The target is a DUF4377 domain-containing protein from Flavobacteriaceae: MFSCEDILECIINKRPEIPDKNFAIGSIGYFYSDYLISEINNEPVDEAYDYFYEFYGDLAEGVDFYADHRTFTIEGTPQESGVFEFTIYLYVDPPVSYDEESEEYEDSLCSSSTSKDFSITIY

The starting antibody Fv, numbered sequentially along each chain, is: VH: EVQLVQSGAEVKKPGSSVKVSCKASGGNFRRDFTSWVRQAPGQGLEWMGVILALYGITNYAQKFQGRVTITADESTSTAYMELSSLRSEDTAVYYCARTDSSLGSFGLLAYWGQGTLVTVSS VL: NFMLTQPHSVSESPGKTVTISCTRSSGGSIRRRLQWYQQRPGSAPTTVIYDAKKRPSGVPDRFSGSIDSSSNSASLTISGLKTEDEADYYCQSFDFSVRYYVFGGGTKLTVL

Every structure and outcome here is a computed prediction, with no laboratory measurement behind it.

What does VH Tyr55Phe, which takes a hydroxyl off a ring in CDR-H2, do to the design? The start, our reference for now, has no reliable placement on the target, so we cannot say what the tyrosine touches. The mutant is expected to be a weaker binder. Its placement is also uncertain, but the hydroxyl may serve as a hydrogen-bonding group.

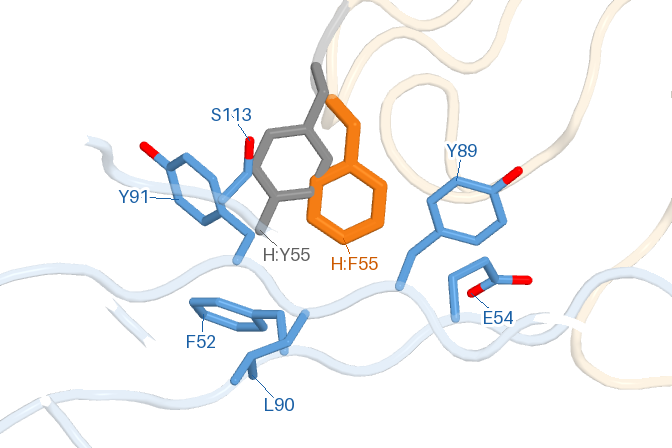
VH Tyr55Phe near target Glu54, Tyr89 and Tyr91, with the old binder laid onto the new pose, the old side chain gray, the new one orange and target residues blue. Dashes in these pictures mark polar contacts in a single prediction; the text counts only contacts that most of the models share.

Can a flexible side chain stand in for a ring in CDR-H3? VH Phe106Met replaces a phenylalanine, its partners unknown, with another hydrophobic residue. The edit is predicted to be deleterious. No dependable pose emerges, so we can only suspect that shape matters here as well as greasiness.

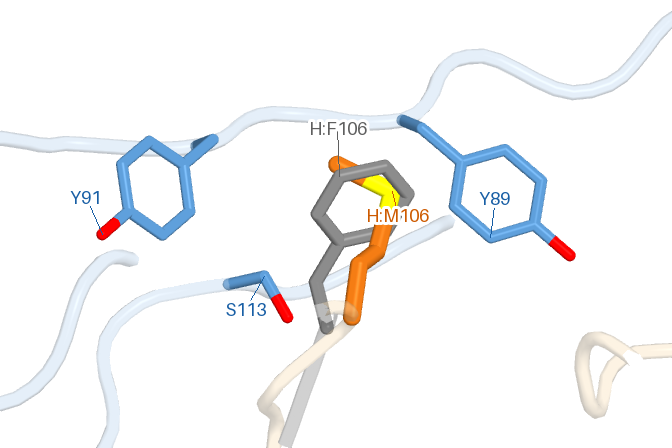
VH Phe106Met beside target Tyr89, Tyr91 and Ser113.

What if the same loop gains a ring, through VH Gly104Tyr? This is expected to reduce affinity. Neither residue has contacts we can trust, but glycine allows tight turns and close approaches that a tyrosine could obstruct.

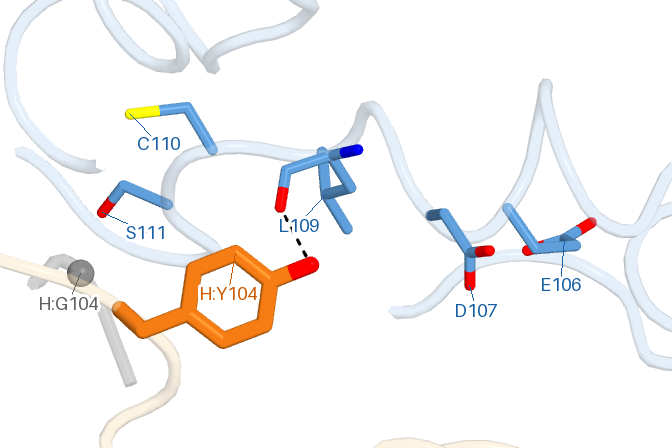
VH Gly104Tyr near target Glu106, Leu109 and Cys110, with the old binder laid onto the new pose.

How does CDR-H1 take a small, polar residue? VH Phe33Ser removes a ring whose contacts are undetermined, and the result is expected to be a weaker binder. The complex stays ill defined, though lost hydrophobic surface is a plausible cause.

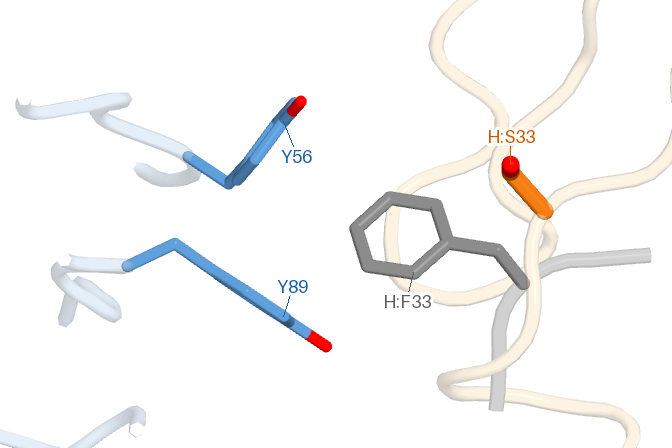
VH Phe33Ser with target Tyr56 and Tyr89.

Does a single carbon matter? VH Leu52Val shortens a CDR-H2 side chain and moves its branch toward the backbone. The prediction is that this is deleterious. Valine may lack the necessary reach, but there is no trustworthy pose of either version to confirm it.

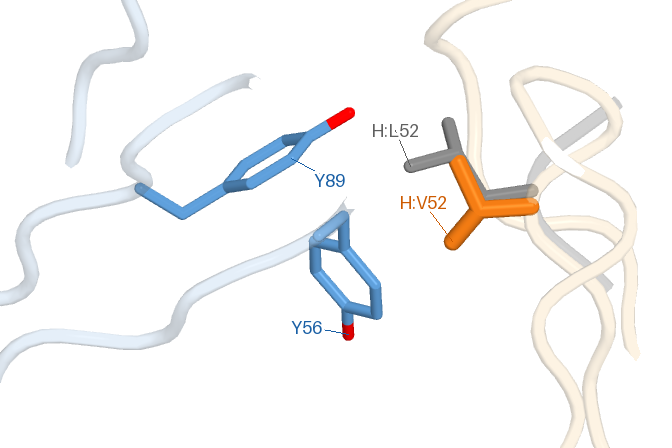
VH Leu52Val with target Tyr56 and Tyr89.

Suppose we keep the CDR-H3 ring and add a hydroxyl: how does VH Phe106Tyr fare? Affinity is expected to fall, with the contacts unresolved before and after. Taken with the methionine mutant, this suggests a preference for a ring with no polar tip.

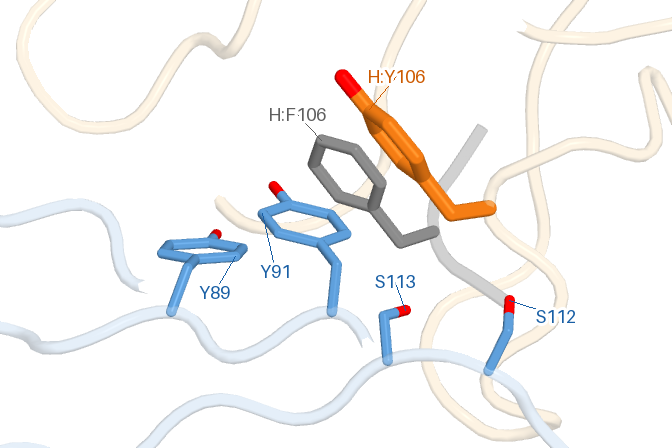
VH Phe106Tyr among target Tyr89, Tyr91, Ser112 and Ser113.

What about charge? VH Arg31Asn trades a long, positive side chain in CDR-H1, with no assignable partner, for a short, neutral amide. The edit is predicted to be deleterious. The pose remains unsettled, but the target is rich in aspartate and glutamate, so some electrostatic attraction may be lost.

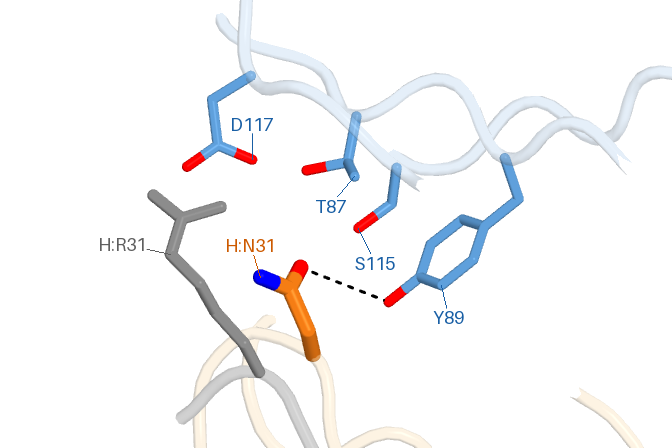
VH Arg31Asn near target Thr87, Tyr89, Ser115 and Asp117.

Would methionine suit CDR-H2? VH Tyr55Met exchanges both ring and hydroxyl for a pliable chain, and it is expected to reduce affinity. There are no reliable contacts to explain this, although both replacements for this tyrosine lack its hydroxyl.

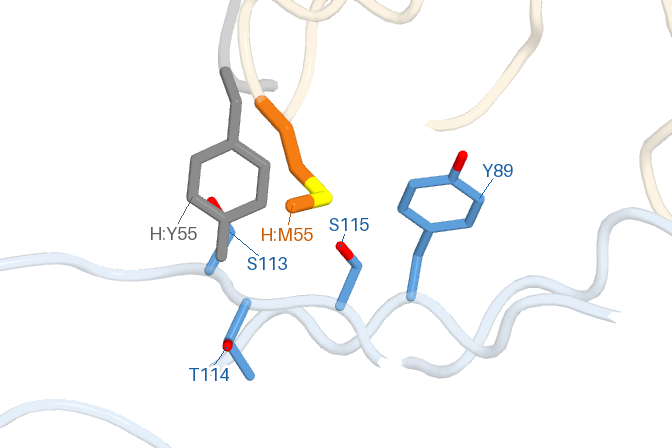
VH Tyr55Met near target Tyr89, Ser113 and Ser115, with the old binder laid onto the new pose.

How does the CDR-H3 glycine compare with a slender, polar residue? VH Gly104Gln adds an amide capable of hydrogen bonding. This mutant is expected to be a weaker binder, and it too cannot be placed with confidence. Since two quite different side chains both lose to glycine, the position probably needs small size or backbone freedom.

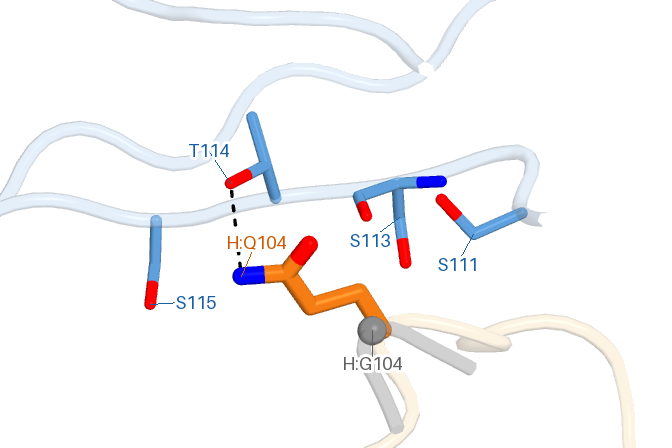
VH Gly104Gln beside target Ser111, Ser113, Thr114 and Ser115.

What does one added hydroxyl do in CDR-L3? VL Phe94Tyr is made on the still unchanged start, where the phenylalanine's partners are unknown. The mutant is expected to be a far stronger binder and becomes the reference. The complex now has a well-defined pose, in which VL Tyr94 lies against target Glu54 and forms a hydrogen bond with it. Phenylalanine has no side-chain donor to offer a carboxylate, so this bond plausibly helps fix the antibody in one orientation.

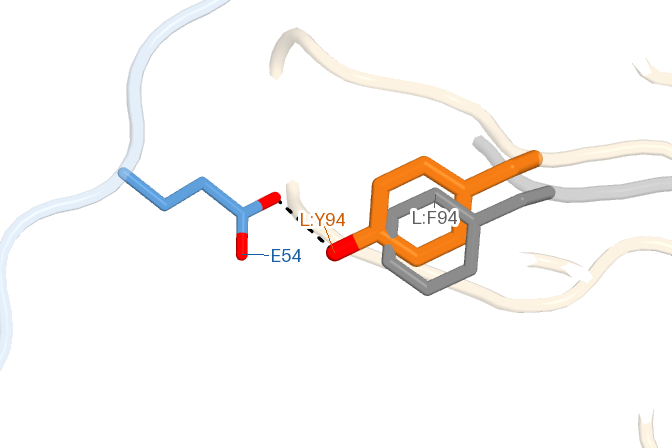
VL Phe94Tyr with target Glu54.

With that tyrosine carried forward, what should we expect of VH Ile57Thr? The isoleucine, in CDR-H2, rests against target Tyr56. The edit is predicted to be beneficial, and it joins the reference. Threonine touches the same ring, so the contacts alone do not explain the gain. Perhaps a smaller, more polar residue is better suited to a partly exposed spot.

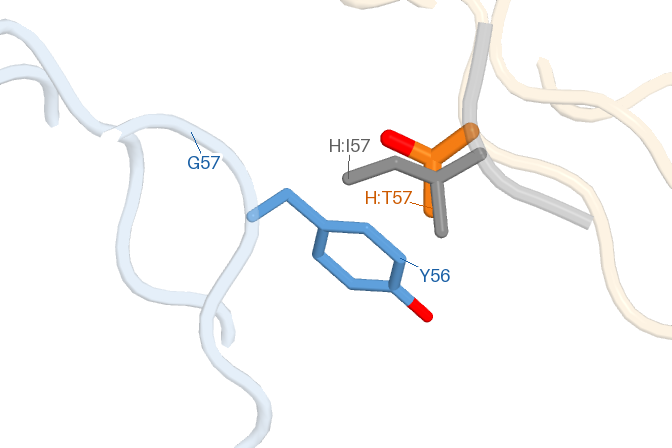
VH Ile57Thr next to target Tyr56 and Gly57.

Is arginine or asparagine the better neighbor for target Tyr91? VL Arg33Asn replaces a CDR-L1 arginine that leans on that residue. It is expected to enhance affinity, and this mutant becomes the reference. The asparagine keeps the packing and adds a backbone hydrogen bond with target Tyr91. Elsewhere, target Glu54 gains a contact with VH Phe106 and a salt bridge with VL Arg99, while VH Leu52 leaves target Tyr89, and VH Gly104 and Ser105 lose backbone hydrogen bonds to target Ser113. Removing the long arginine may let the whole interface settle differently.

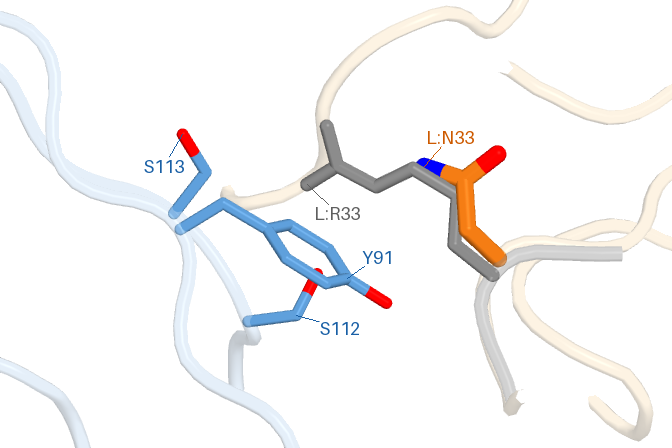
VL Arg33Asn with target Tyr91, Ser112 and Ser113.

And the arginine next door? VL Arg32Tyr puts a ring in place of a side chain that lies against target Pro94. The edit is predicted to be neutral, so the reference stands. Tyrosine keeps the proline contact and adds a backbone hydrogen bond with target Asp93, while VH Leu108, Ala110 and Tyr111 meet target Phe2. Either side chain seems able to cover the proline, and extra contacts need not mean a better design.

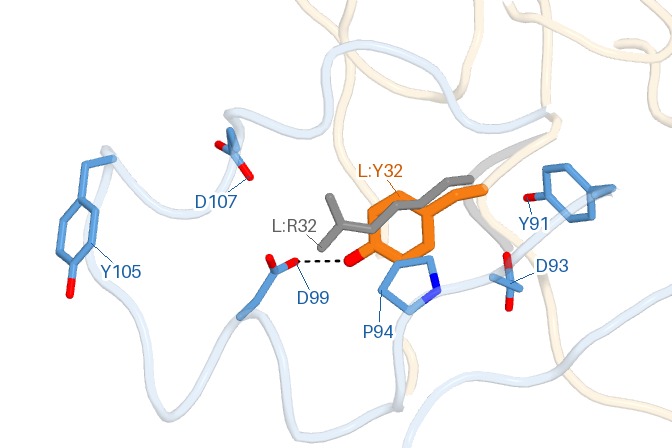
VL Arg32Tyr near target Tyr91, Asp93 and Pro94.

Could an aliphatic residue serve opposite target Glu54? VL Tyr94Leu replaces the tyrosine that both touches and hydrogen-bonds to this glutamate. The mutant is expected to be a weaker binder and is set aside. Leucine finds no lasting contact with the target, and VH Phe106 and VL Arg99 also stop packing against the glutamate. New contacts from VH to target Tyr89 and Ser113 apparently do not compensate. With phenylalanine and leucine both behind tyrosine, the likely requirement is a hydroxyl held far enough out to reach the carboxylate.

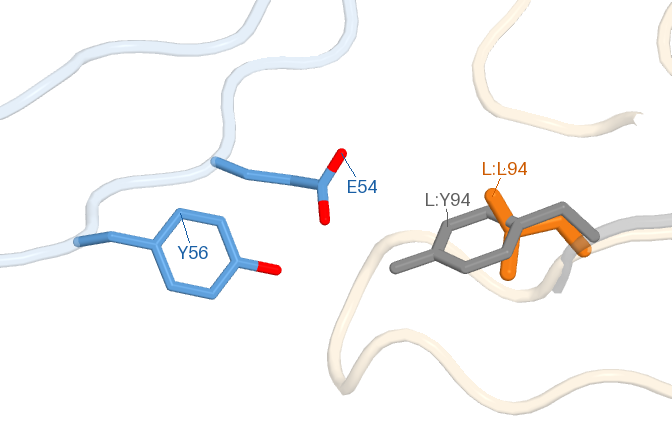
VL Tyr94Leu with target Glu54 and Tyr56.

Does the CDR-L1 asparagine need its amide? VL Asn33Leu swaps it for a nonpolar group of similar size, at a residue that packs against target Tyr91 and shares a backbone hydrogen bond with it. Predicted affinity is about the same, and the reference keeps asparagine. Leucine preserves both interactions, while VH Ser105 bonds through backbone to target Ser113, VL Arg31 reaches target Phe52, and VL Phe96 reaches target Glu54. The earlier gain at this position therefore probably owes more to shedding arginine's length or charge than to the amide.

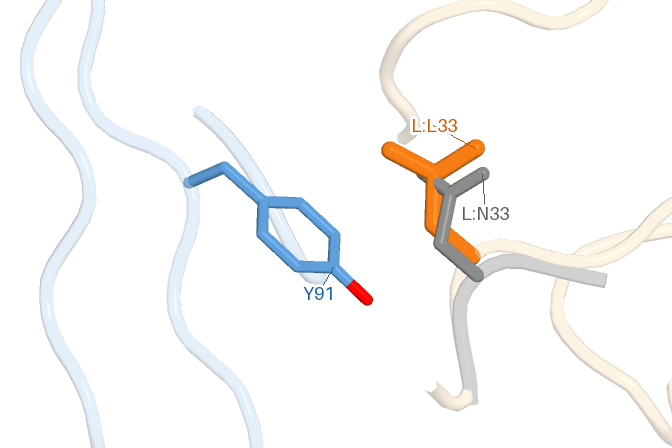
VL Asn33Leu against target Tyr91.

What happens when methionine meets two aromatic rings? VL Phe96Met alters a CDR-L3 residue that nestles against target Phe52 and Tyr91. The edit is predicted to be deleterious and is not kept. Methionine touches both rings, and CDR-H3 gains backbone hydrogen bonds to target Ser113, but VH Phe106 parts from target Glu54 and VL Arg31 loses its salt bridge with target Asp93. A flat, rigid ring may brace this patch in a way that a flexible chain cannot.

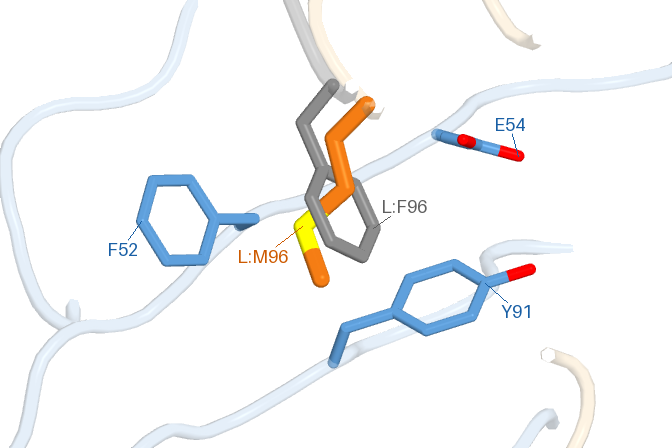
VL Phe96Met among target Phe52, Glu54 and Tyr91.

How does a larger ring fare in CDR-H1? VH Phe33Trp enlarges the residue that sits against target Tyr56 and Tyr89. It is expected to reduce affinity, leaving the reference unchanged. Tryptophan retains both partners, and contacts appear from VH Ser105 and Phe106 to target Ser113 and from VL Ser57 to target Met1, so no lost contact explains the result. Given that serine also does worse, albeit in the starting design, phenylalanine may be close to the size this site accommodates.

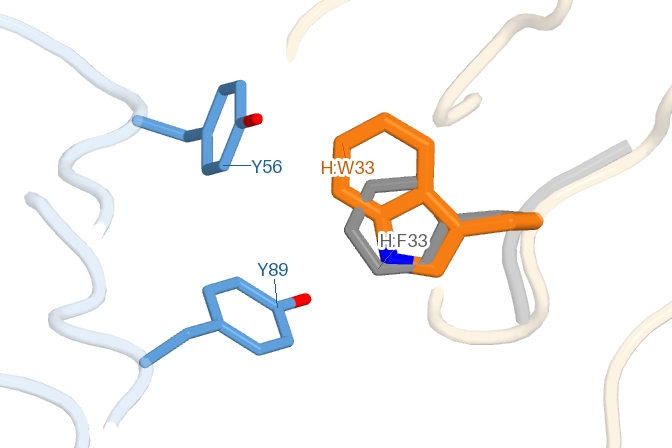
VH Phe33Trp with target Tyr56 and Tyr89.

The best design overall combines VH Ile57Thr with VL Arg33Asn/Phe94Tyr. It has a confidently modelled interface and is expected to be a far stronger binder than the start.

Its sequence is: VH: EVQLVQSGAEVKKPGSSVKVSCKASGGNFRRDFTSWVRQAPGQGLEWMGVILALYGTTNYAQKFQGRVTITADESTSTAYMELSSLRSEDTAVYYCARTDSSLGSFGLLAYWGQGTLVTVSS VL: NFMLTQPHSVSESPGKTVTISCTRSSGGSIRRNLQWYQQRPGSAPTTVIYDAKKRPSGVPDRFSGSIDSSSNSASLTISGLKTEDEADYYCQSYDFSVRYYVFGGGTKLTVL

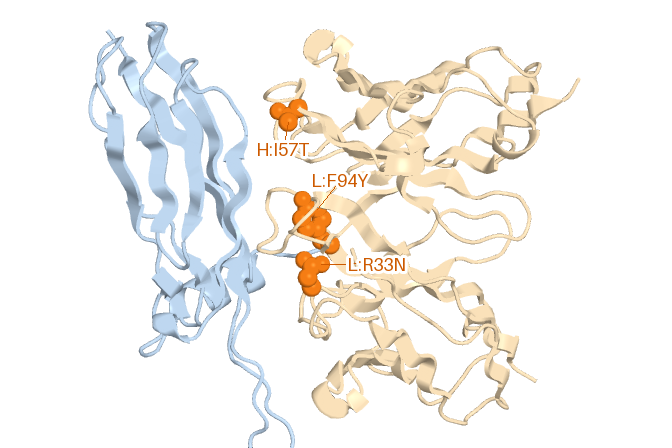
The whole final complex, with the target pale blue, the binder pale orange and the side chains that differ from the start as orange spheres.

So what does this target want from a binder? The predictions favor aromatic side chains laid against the exposed rings of its strands, with polar partners for the acids among them. The clearest preference is for tyrosine at VL 94, hydrogen-bonded to target Glu54, which also pairs with VL Arg99. Phenylalanine is favored at VL 96 against target Phe52 and Tyr91, at VH 106 against target Glu54, Tyr89 and Tyr91, and at VH 33 against target Tyr56 and Tyr89.

Around this core, the final model suggests reasons for preferences seen when the pose is still uncertain. VH Tyr55 packs into the target and hydrogen-bonds to its Thr87, VH Leu52 reaches target Tyr56, and VH Gly104 pairs backbone to backbone with target Ser112 and Ser113, although bonding to the latter varies between models. VH Arg31 forms a salt bridge with target Asp117, much as the unedited VL Arg31 does with target Asp50 and Asp93.

The predictions also favor threonine over isoleucine at VH 57 and a medium-sized residue, asparagine or leucine, at VL 33, while VL 32 accepts arginine or tyrosine. They argue against removing the two key tyrosine hydroxyls, replacing interface rings with methionine, resizing VH Phe33, shortening VH Leu52, neutralizing VH Arg31, or adding a hydroxyl to VH Phe106 or a side chain to VH Gly104. Even on so acidic a target, arginine is disfavored at VL 33, so positive charge seems best placed where a carboxylate can meet it.